# Mutating a minibinder against a LysR family regulator

An arginine in a loop marks one end of this binding site, which continues across short strands to a helix bearing leucines and a proline. The target is a LysR family transcriptional regulator from Faecalitalea cylindroides, possibly a single domain of it, and the binder is a 76-residue minibinder with two helices.

Target sequence: MDIDRCKALIYAIDTGSLFAAAGKLNITTSGISKMMSTFEHEIGFELLYRNRGGVIPTKKCLDILPSIRQLVEQNEMCDKLVETISEQPQGRIKIGCAHHAYLSW

Starting binder: NPRLRMMEQLLRNYDLVLARAARQLANYEREGIDSEEDRADYRKLKNWYREVAEEKREVLRRYRALKAAVEAAANQ

A model of the two together, with the target as the first chain:
């Protein structure tokens, strides 16, 4: 599952607008529209339907949306962890536990 | 509880999209529905709203039941 398509889908649903979501991604509205159509084609069902008021998720999209949000959240956690390791010379991170168990310095 | 958290996320998603759809339906009704394309979209959105609202009620019922069961187990 492509993470950028998942992010685009979430932005479109949260704003109700492909135009607003395209702004968040710094791409054109036609670009995000094609991205969503490609996503729908690959998974075999529609995720969004569009009308003059914007976009609304399909029922099937609503069924998978919590999982898609978790996937994006986990990817962001990985990115943040990588950034934290990059700020430490030995790649040490603080593990969330009751004691101060650090990986090595 | 991870099942409760998943249901809470789903309920938040329903609330967001139902509120947005309600505003779109109100706009259709206020501005008029002058083309066959808009009329078809309006009917599709109304049907979608009804179905998703029904799904929300069912999920909410199951959520309340699970939450009560989890709380009862915690008090034992």
């Amino acid at each position: 599952m492509d993470i950028d398509r998942c992010k685009a889908l979430i932005y479109a649903i949260d704003t109700g607008s492909l135009f607003a979501a395209a702004g968040k991604l710094n791409i054109t509205t036609s670009g995000i529209s094609k991205m969503m159509s490609t996503f729908e084609h690959e998974i075999g069902f529609e995720l969004l339907y569009r009308n003059r008021g914007g976009v609304i998720p399909t029922k099937k999209c609503l069924d998978i949306l919590p999982s898609i949000r978790q996937l994006v959240e986990q990817n962001e956690m990985c990115d943040k962890l990588v950034e934290t390791i990059s700020e430490q010379p030995q790649g040490r991170i603080k593990i969330g536990c009751a004691h101060h168990a650090y990986l090595s310095w | 509880n991870p099942r409760l958290r998943m249901m809470e996320q789903l309920l938040r998603n329903y609330d967001l999209v139902l509120a947005r759809a309600a505003r779109q339906l109100a706009n259709y009704e206020r501005e008029g529905i002058d083309s066959e394309e808009d009329r078809a979209d309006y009917r599709k959105l109304k049907n979608w709203y009804r179905e998703v609202a029904e799904e929300k009620r069912e999920v909410l019922r199951r959520y309340r039941a699970l939450k009560a069961a989890v709380e009862a187990a915690a008090n034992q």

All structures and effects on binding are computed predictions, not measurements. Each variant is built on, and compared with, the best design so far, called the current lead. Mutations are always in the binder, and target residues are identified as such.

## Variant 1

Pro2 to Gln and Ala69 to Glu alter positions without steady target contact. Val17 to Ala shortens a residue touching target Pro57 and Leu62, and Lys44 to Tyr replaces one against target Tyr49. Carrying these mutations, the modelled complex appears more stable than the starting one, and this variant becomes the current lead.

Ala17 retains target Pro57, Tyr44 meets target Tyr49, and binder Asp41 gains hydrogen bonds to target Tyr49 and Asn51. Aromatic packing and these bonds may help, although no mutation is isolated.

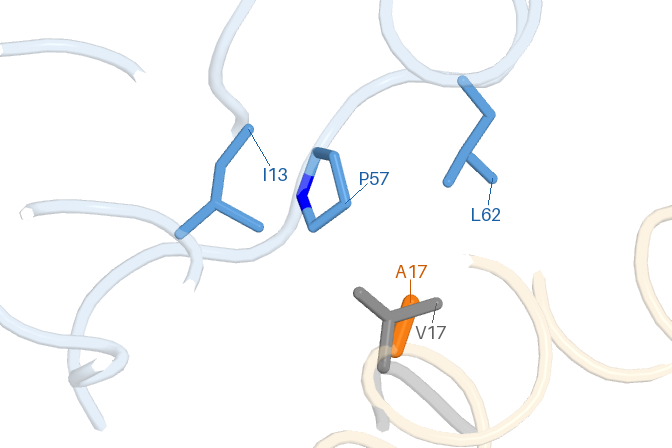
Val17 to Ala near target Pro57 and Leu62, with the old side chain gray, the new one orange and target residues blue. Here and below, any dashes link polar atoms that lie close in one sampled model; the text counts only contacts that most of the models share.

## Variant 2

Asn13 to Asp changes a hydrogen-bond partner of target Arg69. Arg20 to Leu replaces a residue bonded to the backbone of target Ile13 and Asp14. The predicted effect on affinity is beneficial, and both mutations are carried forward.

Asp13 forms a salt bridge with target Arg69, while Leu20 rests on target Gly16 without those backbone bonds. Charge pairing, nonpolar contact or both could account for the gain.

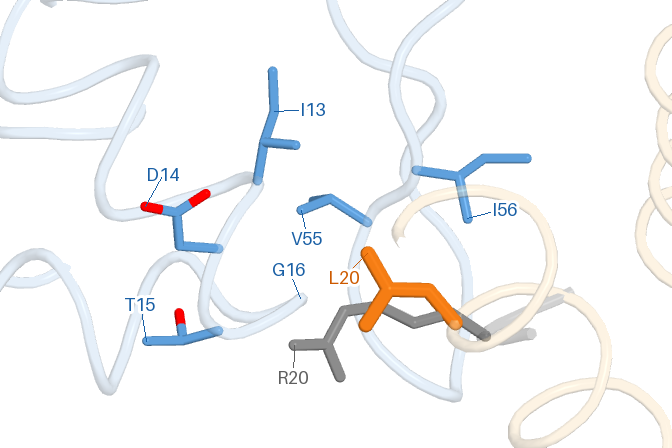
Arg20 to Leu beside target Ile13, Asp14 and Gly16.

## Variant 3

Trp48 to Ser removes a ring that covers target Ile56 and Pro57 and hydrogen-bonds to the latter's backbone. Glu36 to Ala, Arg62 to Glu and Glu69 to Ile lie outside the interface. The binder is predicted to perform like the current lead, which is retained.

Ser48 only grazes target Ile56, which binder Tyr44 now reaches. The contacts do not readily explain why losing so large a ring is tolerated.

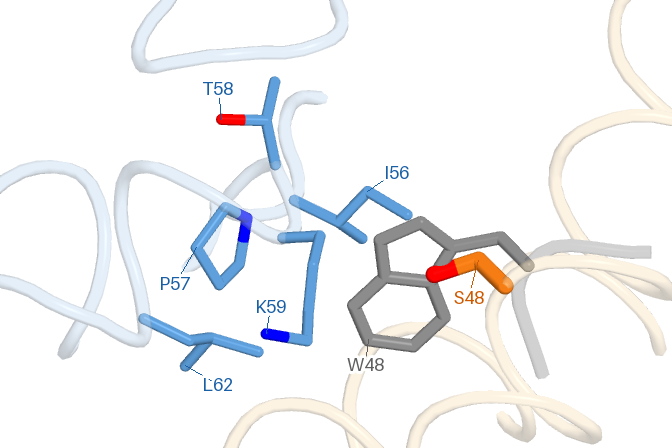
Trp48 to Ser near target Ile56 and Pro57.

## Variant 4

Ala17 to Gln enlarges a residue against target Pro57 and Leu62, and Glu51 to Gln removes a salt bridge with target Lys59. The expected consequence is weakened binding, so neither is kept.

Gln17 bonds to the backbone of target Ile13 but leaves target Leu62, and Gln51 has no steady contact. A longer, polar side chain may fit this nonpolar patch poorly, though the lost charge pair could contribute.

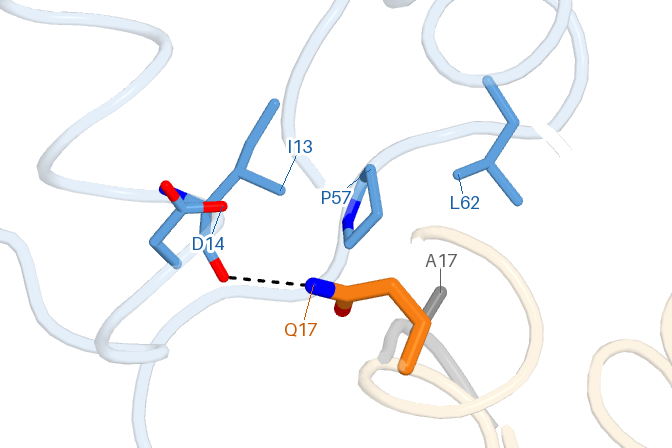
Ala17 to Gln among target Ile13, Pro57 and Leu62.

## Variant 5

Leu20 to Ile reshapes the residue on target Gly16, and Ala21 to Leu enlarges one that just reaches target Ile56. If both are made, the binder is predicted to bind much worse, and the current lead stands.

Leu21 lies against target Ile56, Ile20 makes only glancing contacts, and binder Gln24 loses its backbone bond to target Val55. Extra bulk or altered branching may unseat the first helix.

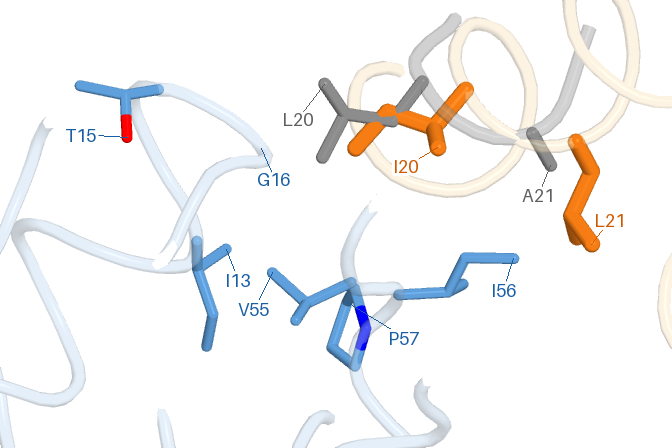
Leu20 to Ile and Ala21 to Leu near target Gly16, Val55 and Ile56.

## Variant 6

Tyr14 to Phe removes the hydroxyl from a ring touching target Leu62, and Ala21 to Gln lengthens the residue beside target Ile56. With this pair, the modelled complex appears far less stable than the current lead, and the variant is dropped.

Phe14 scarcely reaches target Leu62, while Gln21 contacts target Ile56. The same neighbouring contacts disappear as with Leu21, suggesting little room at position 21, although neither variant tests it alone.

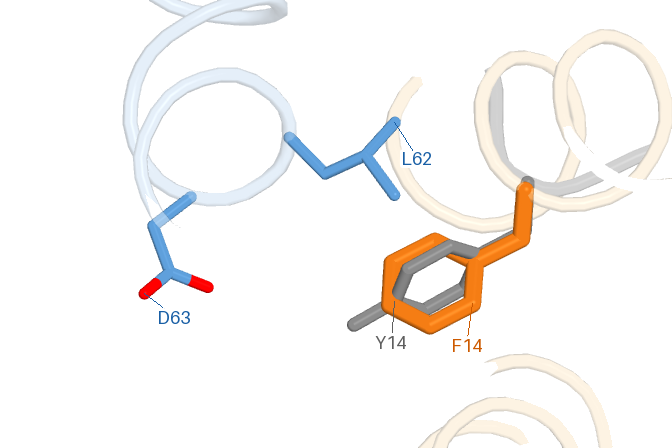
Tyr14 to Phe beside target Leu62 and Asp63.

## Variant 7

Asp41 to Leu replaces a residue that hydrogen-bonds to target Tyr49 and touches target Asn51. Tyr44 to Arg removes the ring against the same tyrosine. The computed effect on affinity is strongly detrimental, and the current lead is unchanged.

Leu41 only brushes target Asn51, and Arg44 finds no steady partner. Losing both polar and aromatic contact with target Tyr49 probably loosens this end of the interface.

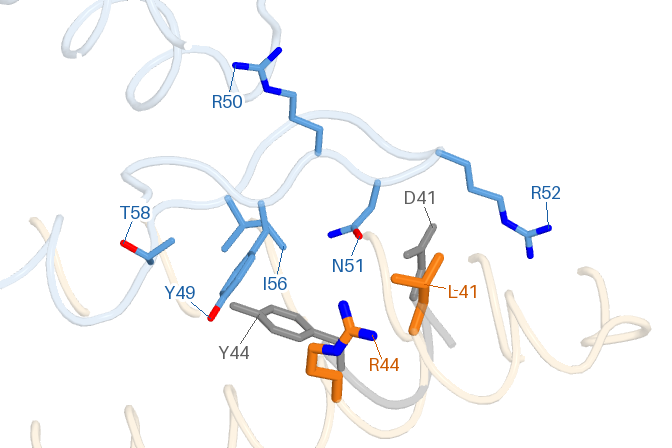
Asp41 to Leu and Tyr44 to Arg near target Tyr49 and Asn51.

## Variant 8

Arg23 to Lys changes a residue at the fringe of target Thr15, and Glu51 to Ser shortens the salt-bridge partner of target Lys59. In the prediction, this binder matches the current lead and does not replace it.

Lys23 makes no steady contact, but Ser51 hydrogen-bonds to target Lys59. A neutral partner apparently suffices for this lysine.

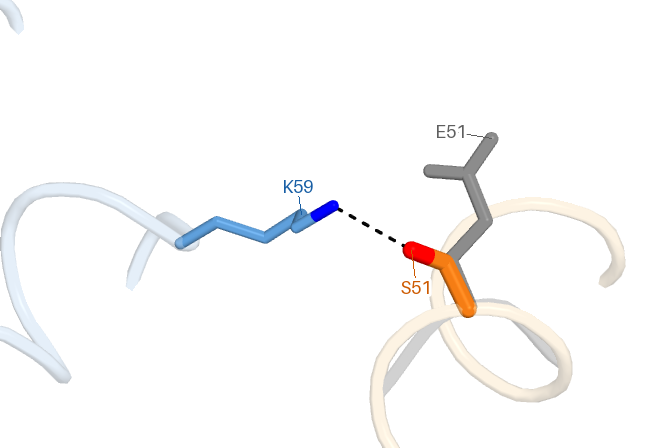
Glu51 to Ser beside target Lys59.

## Variant 9

Tyr44 to Ile removes the ring against target Tyr49, and Val52 to Phe enlarges a residue touching target Lys59 and Leu62. The predicted consequence is weaker binding, and both are discarded.

Ile44 loses steady contact, and Phe52 retains only target Leu62. An aliphatic side chain may not reach the target tyrosine as a ring does, though bulk at position 52 could also interfere.

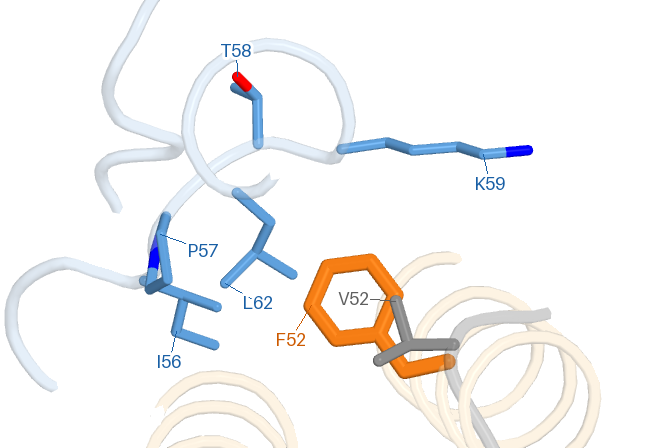
Val52 to Phe near target Lys59 and Leu62.

## Variant 10

Gln9 to Tyr changes a residue against target Pro66 and Arg69, and Asp41 to Met removes a hydrogen-bond partner of target Tyr49. With these mutations, the binder is expected to bind much worse, so the current lead remains.

Tyr9 trades target Arg69 for Gln70 and bonds to target Glu73, while Met41 only skims target Asn51. Binder Tyr44 now bonds to target Tyr49, but this may be a poor substitute for the aspartate.

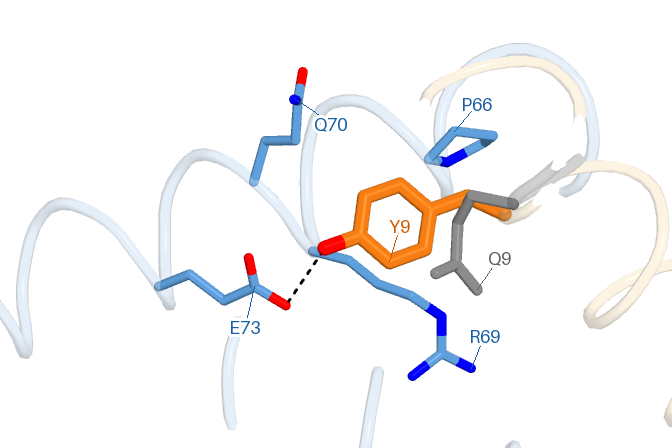
Gln9 to Tyr near target Pro66, Arg69, Gln70 and Glu73.

## Variant 11

Arg23 to Glu reverses a charge near target Thr15. Tyr28 to Phe alters a ring that lies on target Arg52 and hydrogen-bonds to its backbone. The modelled complex appears as stable as the current lead, and neither mutation is adopted.

Glu23 has no steady contact, and Phe28 touches target Asn51 and Arg52. The ring seems sufficient here without its hydroxyl.

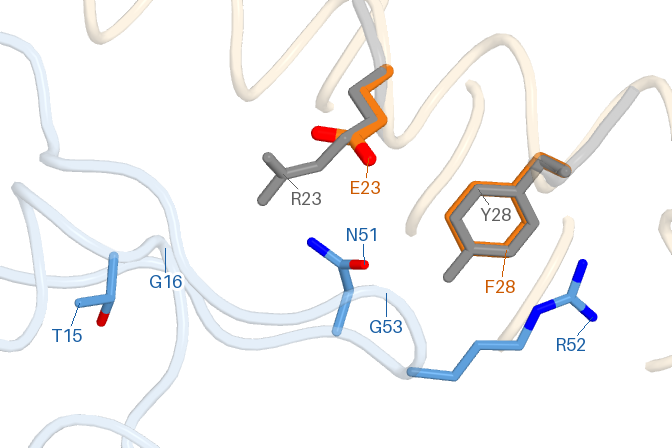
Tyr28 to Phe and Arg23 to Glu near target Thr15, Asn51 and Arg52.

## Variant 12

Leu10 to Ala trims a residue against target Pro66. Trp48 to Phe shrinks the ring on target Ile56 and Pro57, removing its backbone hydrogen bond. The predicted effect on affinity is favorable, and this variant becomes the current lead.

Ala10 makes only slight contact with target Pro66, while Phe48 spans target Ile56, Pro57, Thr58, Lys59 and Leu62. Binder Gln2 also bonds to target Gln70. The smaller ring may settle more closely, but the alanine could share the credit.

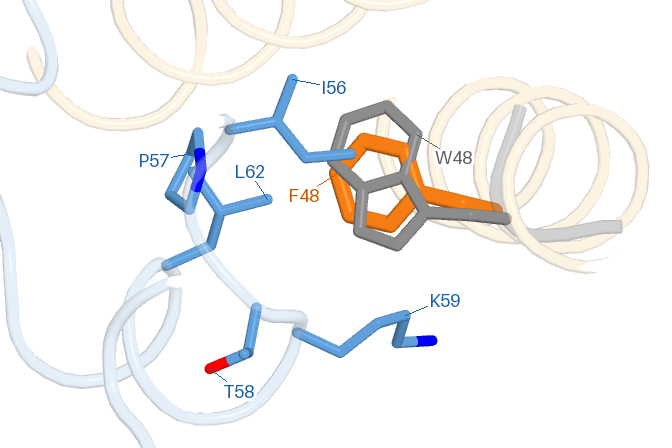
Trp48 to Phe against target Ile56 through Lys59 and Leu62.

## Variant 13

Gln9 to Asp alters contact with target Pro66 and Arg69, and Glu31 to Asn removes a salt bridge with target Arg52. Asp41 to Gly deletes the side chain bonded to target Tyr49, and Phe48 to Ile replaces the ring around target Pro57. This binder is predicted to underperform the current lead by a wide margin and is set aside.

All the new residues touch the target only lightly. Losses spread along the interface probably combine, and their shares cannot be separated.

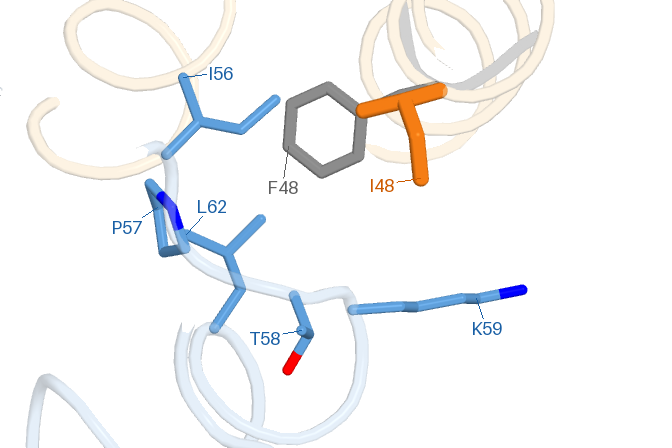
Phe48 to Ile near target Ile56, Pro57 and Leu62.

## Variant 14

Asp13 to Thr removes the salt bridge with target Arg69, and Asp41 to Leu removes the hydrogen bond to target Tyr49. The computed consequence is greatly weakened binding, and neither is kept.

Thr13 lies against target Leu62 and Leu65, and Leu41 against target Asn51. These contacts apparently cannot replace the carboxylates' polar interactions.

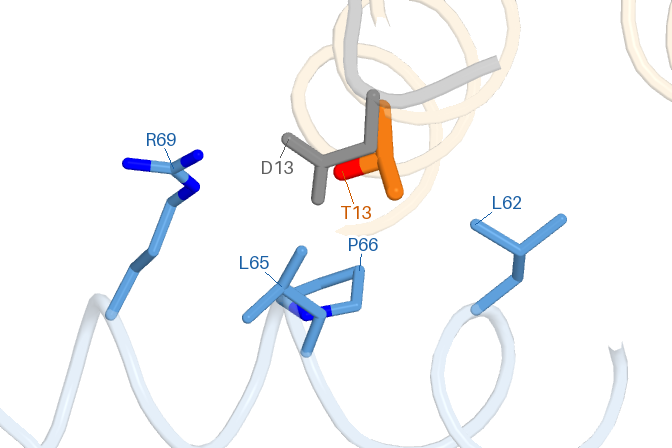
Asp13 to Thr near target Leu62, Leu65 and Arg69.

## Variant 15

Gln2 to Tyr changes a hydrogen-bond partner of target Gln70, and Leu16 to Trp enlarges a residue on target Ile13 and Asp14. If both are made, the binder is predicted to bind about equally well, so the current lead stays.

Tyr2 preserves the bond, and Trp16 keeps its neighbours while bonding to the backbone of target Ile13. These positions seem to have room for rings without profiting from them.

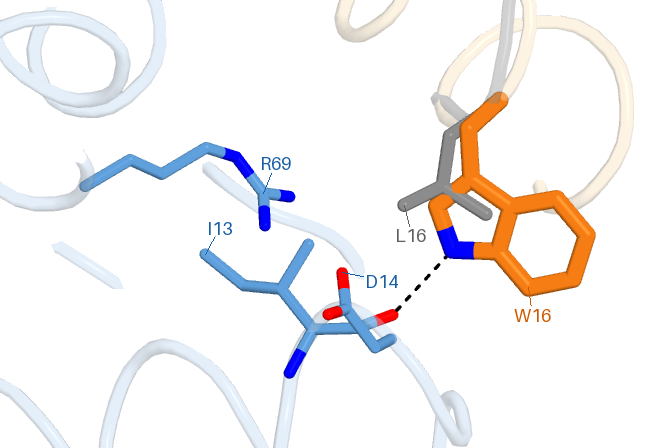
Leu16 to Trp beside target Ile13 and Asp14.

## Variant 16

Leu20 to Tyr enlarges a residue against target Gly16 and Ile56, and Tyr44 to Ala removes the ring on target Tyr49. The modelled complex appears less stable than the current lead, and the pair is not retained.

Tyr20 adds backbone bonds to target Ile13, Asp14 and Gly16, but Ala44 has no steady contact. The missing ring is a plausible cause, although burying a hydroxyl at position 20 may also carry a cost.

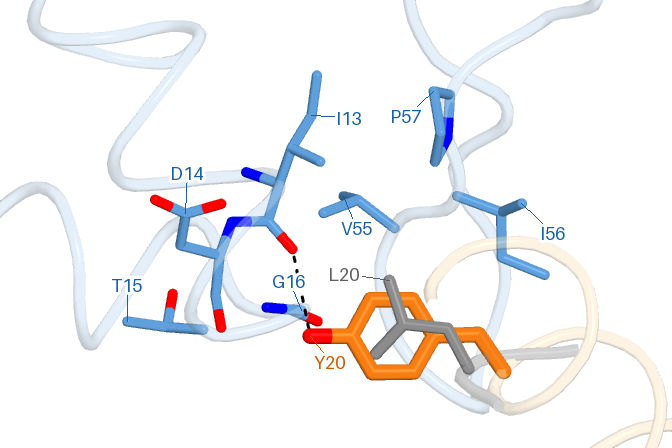
Leu20 to Tyr near target Ile13, Asp14, Gly16 and Ile56.

## Variant 17

Ala10 to Phe adds bulk beside target Pro66, and Asp13 to Trp removes the salt bridge with target Arg69. Gly32 to Leu changes a loop residue whose backbone bonds to target Arg52, and Asp41 to Phe replaces a hydrogen-bond partner of target Tyr49. The expected effect on affinity is severely detrimental, and the variant is discarded.

The new rings all contact the target, Trp13 extensively, but the salt bridge and both hydrogen bonds disappear. Added nonpolar surface seems not to compensate.

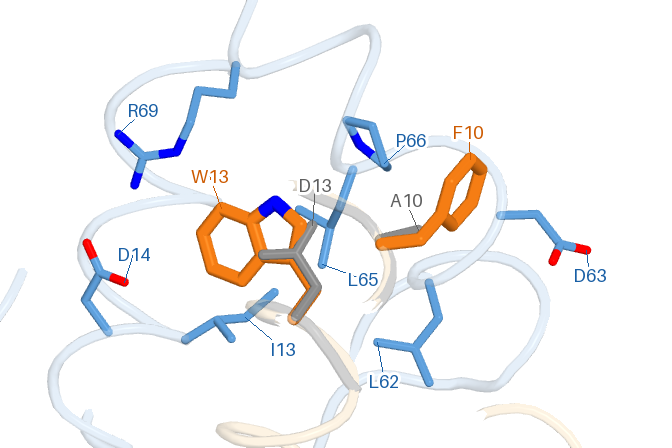
Asp13 to Trp and Ala10 to Phe near target Leu65, Pro66 and Arg69.

## The final design

Variant 12 is the best overall, combining its mutations with those of variants 1 and 2. It is predicted to bind far better than the starting design, with a confidently modelled interface.

Final binder: NQRLRMMEQALRDYDLALALAARQLANYEREGIDSEEDRADYRYLKNFYREVAEEKREVLRRYRALKAEVEAAANQ

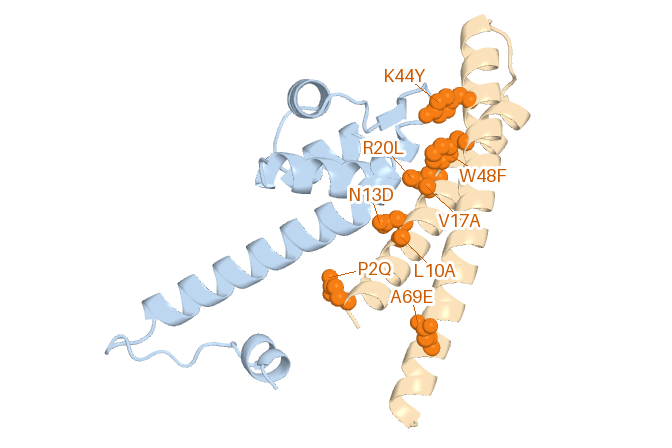
The final complex, with the target pale blue, the binder pale orange and side chains that differ from the start as orange spheres.

## What the predictions favor

The predictions favor acidic binder residues at the site's polar ends: Asp13 against target Arg69, Asp41 bonded to target Tyr49, and Glu31 and Asp38 around target Arg52. Rings suit position 44, against target Tyr49, and position 28, along target Arg52. In the nonpolar middle, the favored arrangement has Phe48 across target Ile56 to Leu62, flanked by Tyr14, Leu20, Val52 and small alanines at 17 and 21. Positions 2, 16, 23 and 51 tolerate some variation.

The changes to avoid are replacing Asp41 or enlarging Ala21, which always accompany large predicted losses, and removing Tyr44, which always accompanies a loss. None was tested alone, so these are inferences from recurring patterns. Extra bulk is not favored when it costs an existing polar interaction.